The binder covers a surface of Abyssibacter DOPA 4,5-dioxygenase made up of an arginine-bearing helix, a strand with an exposed tyrosine, and a loop rich in isoleucine and proline. The binder itself is a 70-residue minibinder with three helices.

Target sequence: MIVQAASHPAWFHLHIYFDAQTQATARQLRQQILMEDWPLAYVGTLIPHAIGPHPRPMFELHAASAHLDAVCARLEARRGPHSVLIHPVQADEYAAHTRDARWLGPALALRLDRL

Starting binder sequence: MSERERLRAEFERYLREHREDFEEIFKEFFERNPDYSFDDLVKNAVNDEDFELTLRSFRKSLAFYKGEEQ

Here is the predicted structure of the unmutated complex.
Amino acid sequence: MIVQAASHPAWFHLHIYFDAQTQATARQLRQQILMEDWPLAYVGTLIPHAIGPHPRPMFELHAASAHLDAVCARLEARRGPHSVLIHPVQADEYAAHTRDARWLGPALALRLDRL
Amino acid sequence: MSERERLRAEFERYLREHREDFEEIFKEFFERNPDYSFDDLVKNAVNDEDFELTLRSFRKSLAFYKGEEQ
Repeated sequence: MIVQAASHPAWFHLHIYFDAQTQATARQLRQQILMEDWPLAYVGTLIPHAIGPHPRPMFELHAASAHLDAVCARLEARRGPHSVLIHPVQADEYAAHTRDARWLGPALALRLDRL
Repeated sequence: MSERERLRAEFERYLREHREDFEEIFKEFFERNPDYSFDDLVKNAVNDEDFELTLRSFRKSLAFYKGEEQ
């Protein structure tokens, strides 16, 4: 049996969503991520409105592929009410946000026409 | 001017001094969101309630991305 090596994205972006009622808990989660120095290349600011494909306020994280499992495990334990989109960074952005995306918590209806 | 406002002004100067570097970090974001300018990014970052933590984090990110082979 020949096992073909899968092509693996080098980078993933994660988006942690919130709304007006949960902005304080999103801020607290972001503070924990920063203070505990999670293995991330970038931790974005809170964007308090919908932007691009994102239908809710969110903040963005950049994770190298090698660290993705650790970041996702921490988010599963700590995310509380916040849905998290996890997607590879790749040329096919539509597939990245649909077929190749993962969700922690309830999936949101992304604004796919904005991709 | 309060100390907090002085630090916020320092953060803004930092972002503008390193504009090209941060534009490269956010390249895909700006391409996807052409109506979201670098000025919008600066305003969002310096008005963040946790801008002191954010500044430290952005310095770390910039160092990481400039030294990508590390």

Every structure here, and every gain, loss or lack of change, is computed rather than measured. Each mutant is built on the best binder so far, the incumbent, and compared with it.

N33A is predicted to be harmless, but brings no gain and is not kept. In the binder's first loop, Asn33 lies against target Ile51 and hydrogen-bonds to the backbone of target Gly52. Alanine retains only the packing, which suggests that the hydrogen bond is dispensable.

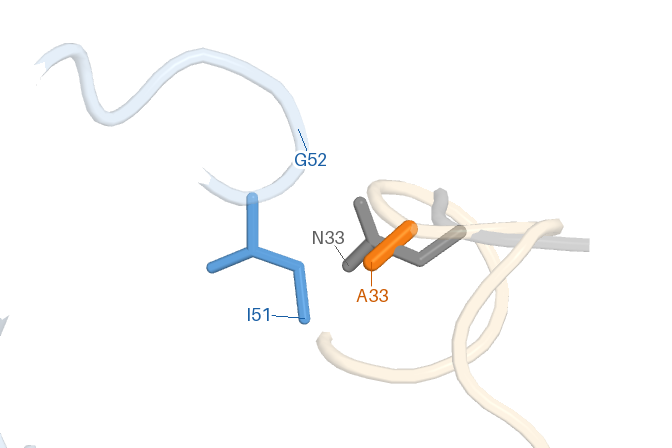
N33A near target Ile51 and Gly52, with the old side chain gray, the new one orange and target residues blue. In every panel, a dashed line is a polar contact in that particular model; the description keeps to bonds found in a majority of the models.

With E28K, N44V and L53F, predicted binding is far weaker. In the incumbent, Glu28 grazes target His13 and Val89, Asn44 hydrogen-bonds to target Thr45 and the Leu46 backbone, and Leu53 rests on target Met35. The mutant cannot be placed reliably on the target, and no single substitution can be blamed.

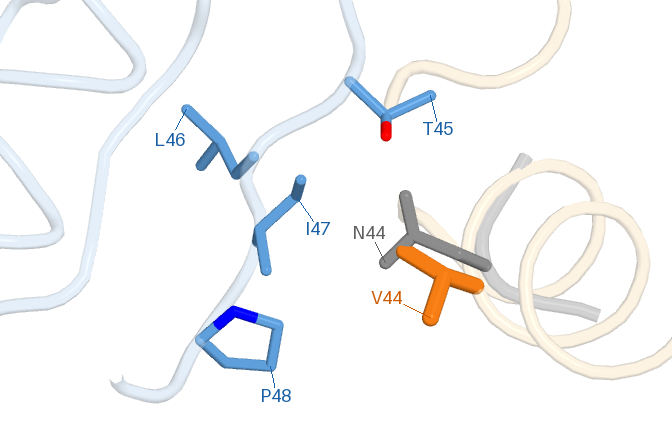
N44V with target Thr45, Leu46, Ile47 and Pro48.

F29L makes the design less likely to bind, by the model. On helix 1, leucine meets target Ile47 and Ile51 just as phenylalanine does, but the binder's Tyr65 loses its contacts with target Ala41 and His62. The smaller side chain may change how the whole binder sits.

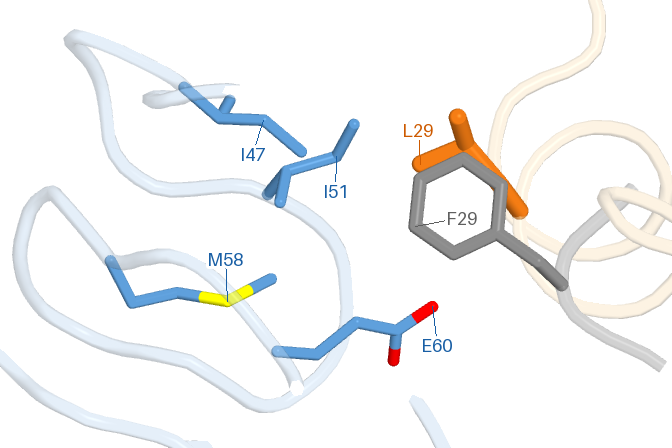
F29L with target Ile47, Ile51, Met58 and Glu60.

The modelled interface deteriorates sharply with N44I and A45N, both in helix 2. Binder Ile44 trades asparagine's hydrogen bonds for packing against target Thr45 and Ile47, while Asn45 engages Thr45 more fully than alanine does. New contacts also form elsewhere, so the contacts do not readily explain so large a loss.

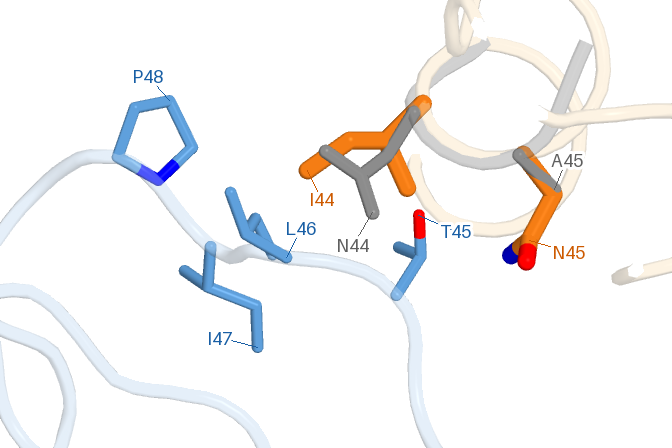
N44I and A45N beside target Thr45 through Pro48.

Together, R32L, N33L and D48S are predicted to be very harmful. The leucines preserve packing against target Pro53 and Ile51, but the binder gives up the Gly52 hydrogen bond and its salt bridges from Arg32 to target Glu93 and from Asp48 to target Arg30. Binder Asp50 also switches from target Arg27 to Arg30. Disrupted charge pairing is a plausible cause.

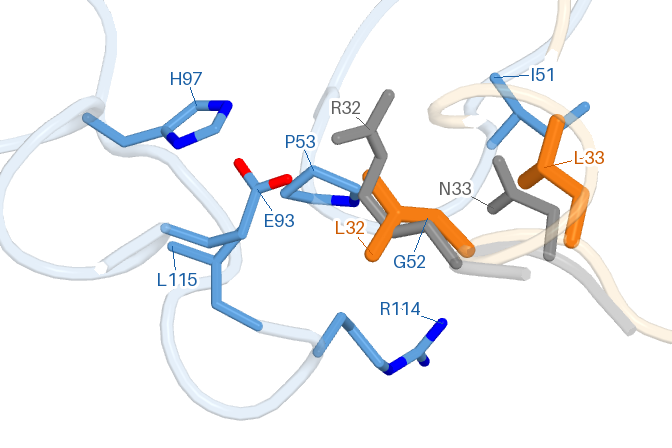
R32L and N33L with target Ile51, Gly52, Pro53 and Glu93.

The mutant carrying R32K, D50M and F58L is much less likely to bind, by the model. Lysine conserves the charge that pairs with target Glu93, but methionine cannot reproduce Asp50's salt bridge to target Arg27, and leucine removes the ring that Phe58 sets against target Tyr42. No dependable binding arrangement emerges, so these remain possible explanations only.

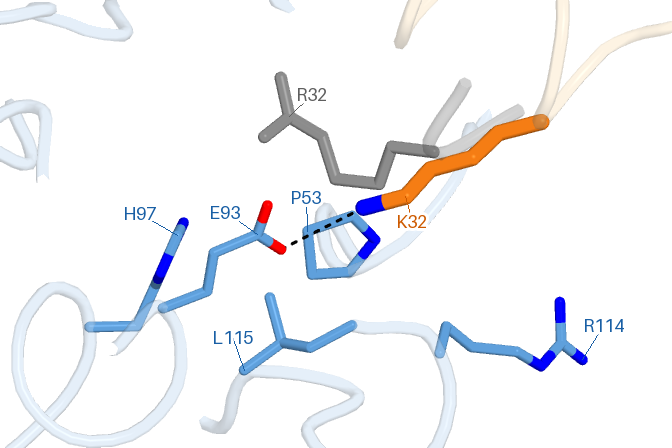
R32K with target Pro53, Glu93, His97, Arg114 and Leu115.

L53V with F64R leaves predicted binding far weaker. Valine shortens the side chain that meets target Met35, and arginine puts a charge where the binder's Phe64 covers target Trp11 and Ala41. Both could loosen the nonpolar packing of helix 3, although the mutant's placement is too uncertain to show it.

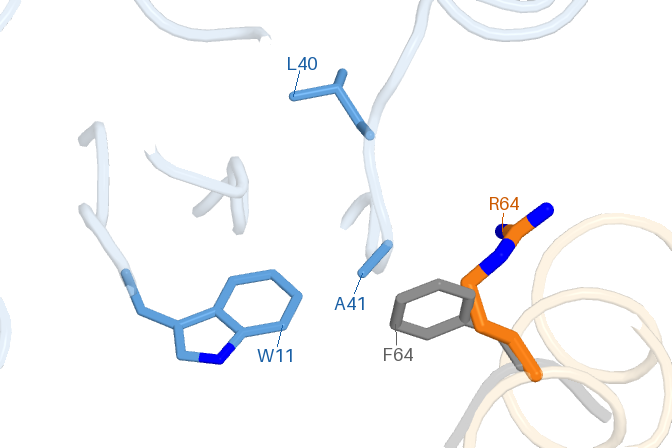
F64R, with the mutant laid onto the earlier design's pose, near target Trp11, Leu40 and Ala41.

Pairing L53I with K60L is also predicted to be very harmful. Isoleucine changes the shape offered to target Met35, and leucine cannot replace Lys60's salt bridge to target Asp37. Again there is no trustworthy complex to inspect, and the starting design remains the incumbent.

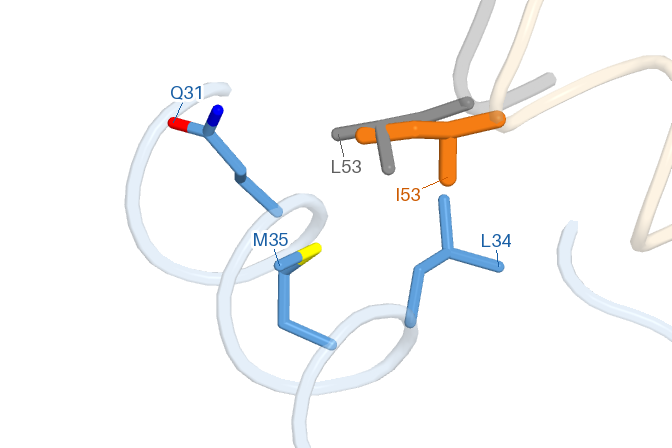
L53I with target Gln31, Leu34 and Met35.

With L41W, the modelled interface improves, and this mutant becomes the incumbent. Leu41, on binder helix 2, has no consistent partner, whereas the larger tryptophan just reaches target Tyr42. Binder Phe26 also gains packing against target His62. Because the direct contact is light, part of the benefit may be indirect.

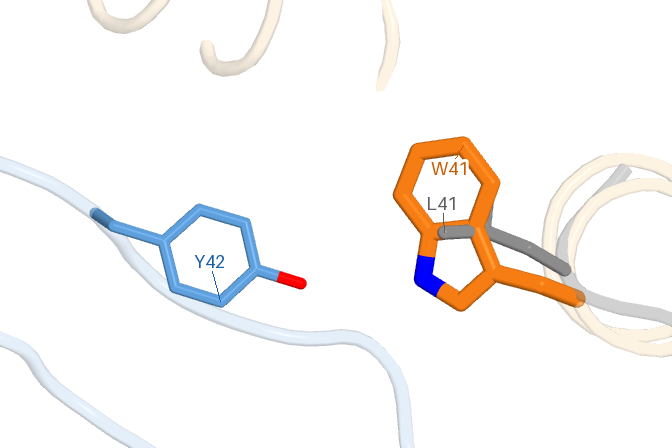
L41W beside target Tyr42.

E31R and F64I make predicted binding stronger, and both are carried forward. Unlike the glutamate it replaces, binder Arg31 forms a salt bridge with target Glu93. Ile64 stays on target Ala41 but leaves Trp11, which the binder's Tyr65 now covers, and binder Arg32 gains target Leu115. Either the charge pair or the repacking could account for the gain.

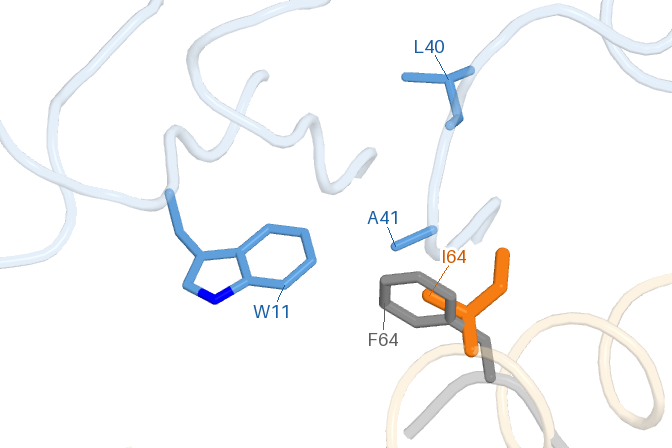
F64I with target Trp11, Leu40 and Ala41.

The combination of F29L and R32E is predicted to be harmful. Binder Leu29 holds target Ile51 but loses Ile47, and Glu32 puts a negative charge beside target Glu93, where arginine forms a salt bridge. Repulsion probably contributes, although F29L is already unfavorable on its own in the starting design.

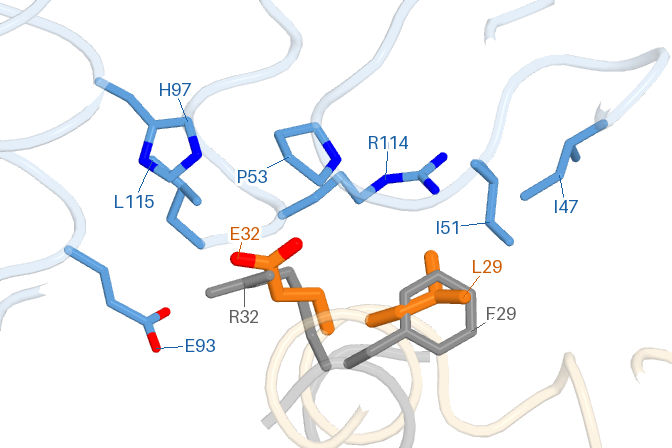
R32E and F29L with target Ile47, Ile51, Pro53 and Glu93.

Under E49Q and Y65V, the modelled interface deteriorates. Binder Gln49 still lies against target Arg27, but with a hydrogen bond in place of the salt bridge. Val65 loses the tyrosine's packing against target Trp11 and Ala41 and its hydrogen bond to His62. The two effects cannot be separated.

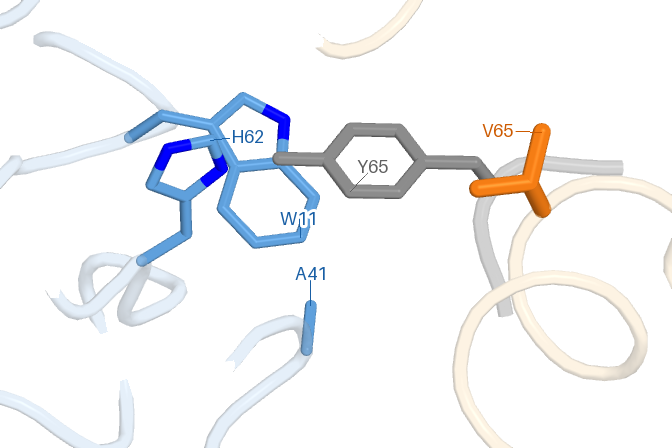
Y65V with target Trp11, Ala41 and His62.

R31E, W41L and I64R yield a mutant far less likely to bind, by the model. The two reversions remove Arg31's salt bridge to target Glu93 and Trp41's light touch on target Tyr42. Binder Arg64 still reaches target Ala41, but its charge may suit that nonpolar spot poorly. This mutant differs from the unplaceable L53V and F64R mutant only in retaining Leu53, which suggests that valine there unsettles the complex.

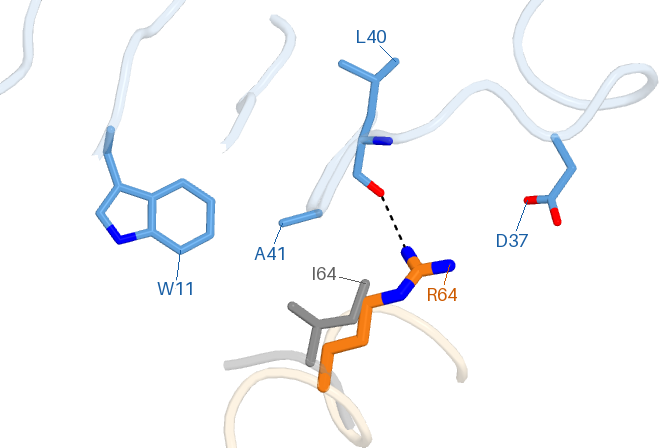
I64R with target Trp11, Asp37, Leu40 and Ala41.

As a set, F26L, R31E and Y65F are predicted to be helpful, and they give the new incumbent. Binder Leu26 keeps target Tyr42 but releases His62, while Glu31 and Phe65 have no lasting target contacts. Elsewhere, binder Trp41 gains a hydrogen bond to target Tyr42, binder Lys60 gains one to the backbone of target Trp38, and binder Glu28 settles on target Val89, away from the like charge of Glu93. These adjustments may outweigh the losses, which include binder Asn44's bond to target Thr45 and binder Asp48's bridge to target Arg30.

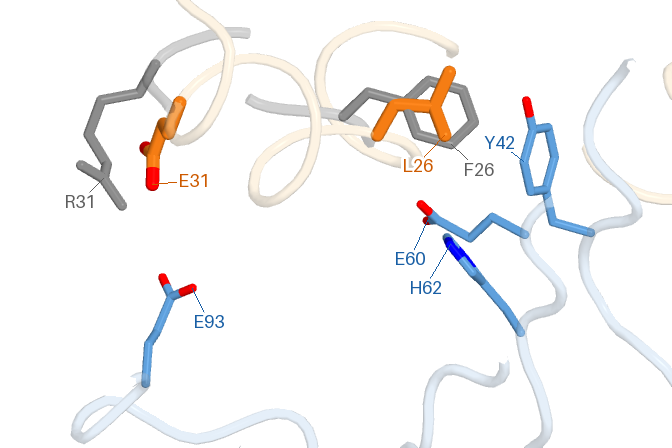
F26L and R31E with target Tyr42, Glu60, His62 and Glu93.

Predicted binding is about the same with L53I and S61Y, so the incumbent stays. Binder Ile53 sits more firmly on target Leu34, and Tyr61 exchanges serine's hydrogen bond to the target Ala41 backbone for packing across Leu34, Ala41, Tyr42 and Val43. Possibly offsetting this, binder Glu28 and Glu31 approach target Glu93, and binder Ile64 leaves Ala41. Tolerance of L53I here casts suspicion on K60L in the earlier pair, though the backgrounds differ.

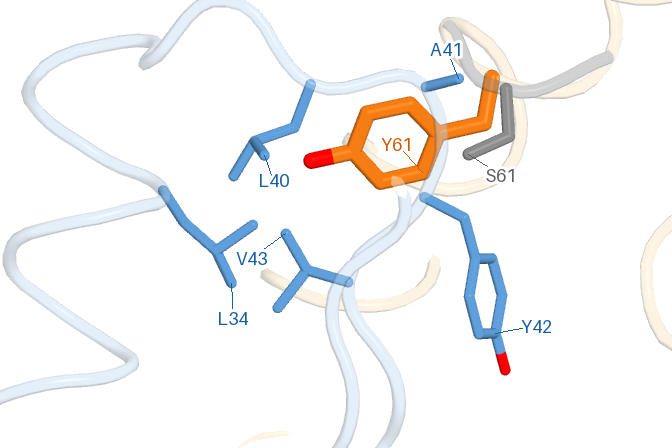
S61Y with target Leu34, Leu40, Ala41, Tyr42 and Val43.

N44L and S57G are together predicted to be harmless, and are not adopted. Binder Leu44 replaces the hydrogen bond to the target Leu46 backbone with packing against Thr45 and Ile47. Gly57, like serine, only brushes target Leu34. Asparagine therefore seems replaceable at binder position 44, and the earlier valine and isoleucine mutants may suffer from β-branching or from their companion substitutions.

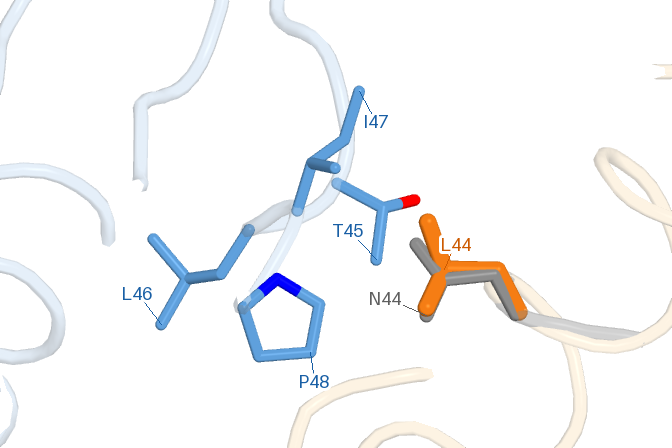
N44L with target Thr45, Leu46, Ile47 and Pro48.

The best design overall carries F26L, L41W, F64I and Y65F. Its interface is modelled with confidence, and its predicted binding is far stronger than that of the starting design.

Final binder sequence: MSERERLRAEFERYLREHREDFEEILKEFFERNPDYSFDDWVKNAVNDEDFELTLRSFRKSLAIFKGEEQ

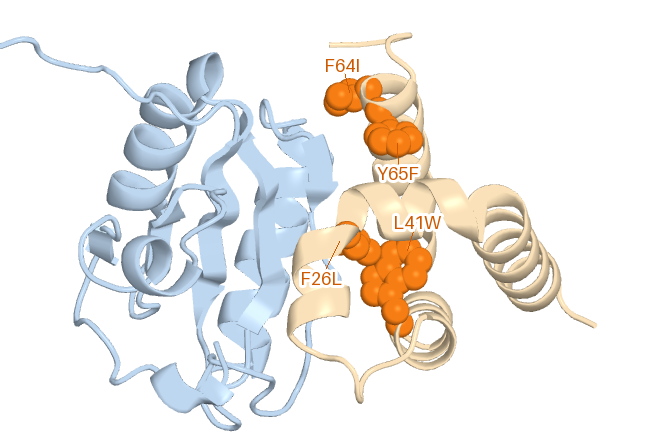
The final complex, with the target pale blue, the binder pale orange and side chains that differ from the start as orange spheres.

The predictions favor a binder that gathers large hydrophobic side chains around target Tyr42, here Leu26, Trp41 and Phe58, and sets Phe29 against target Ile47 and Ile51. Tryptophan at position 41 and phenylalanine at 29 have the cleanest support, since each outperforms leucine in a single substitution. Isoleucine suffices at binder position 64, facing target Ala41.

Around this core, the predictions favor complementary charges: an acidic binder loop at positions 48 to 50 for target Arg27, Arg32 for target Glu93, and Lys60 for target Asp37. The evidence for these comes from combined substitutions. The hydrogen bonds of binder positions 33, 44, 61 and 65 appear negotiable, as does the salt bridge from position 31. The changes to avoid, by the model, are shrinking binder Phe29 to leucine and, less certainly, removing or reversing the paired charges, placing arginine at 64 or valine at 53, and using a β-branched residue at 44.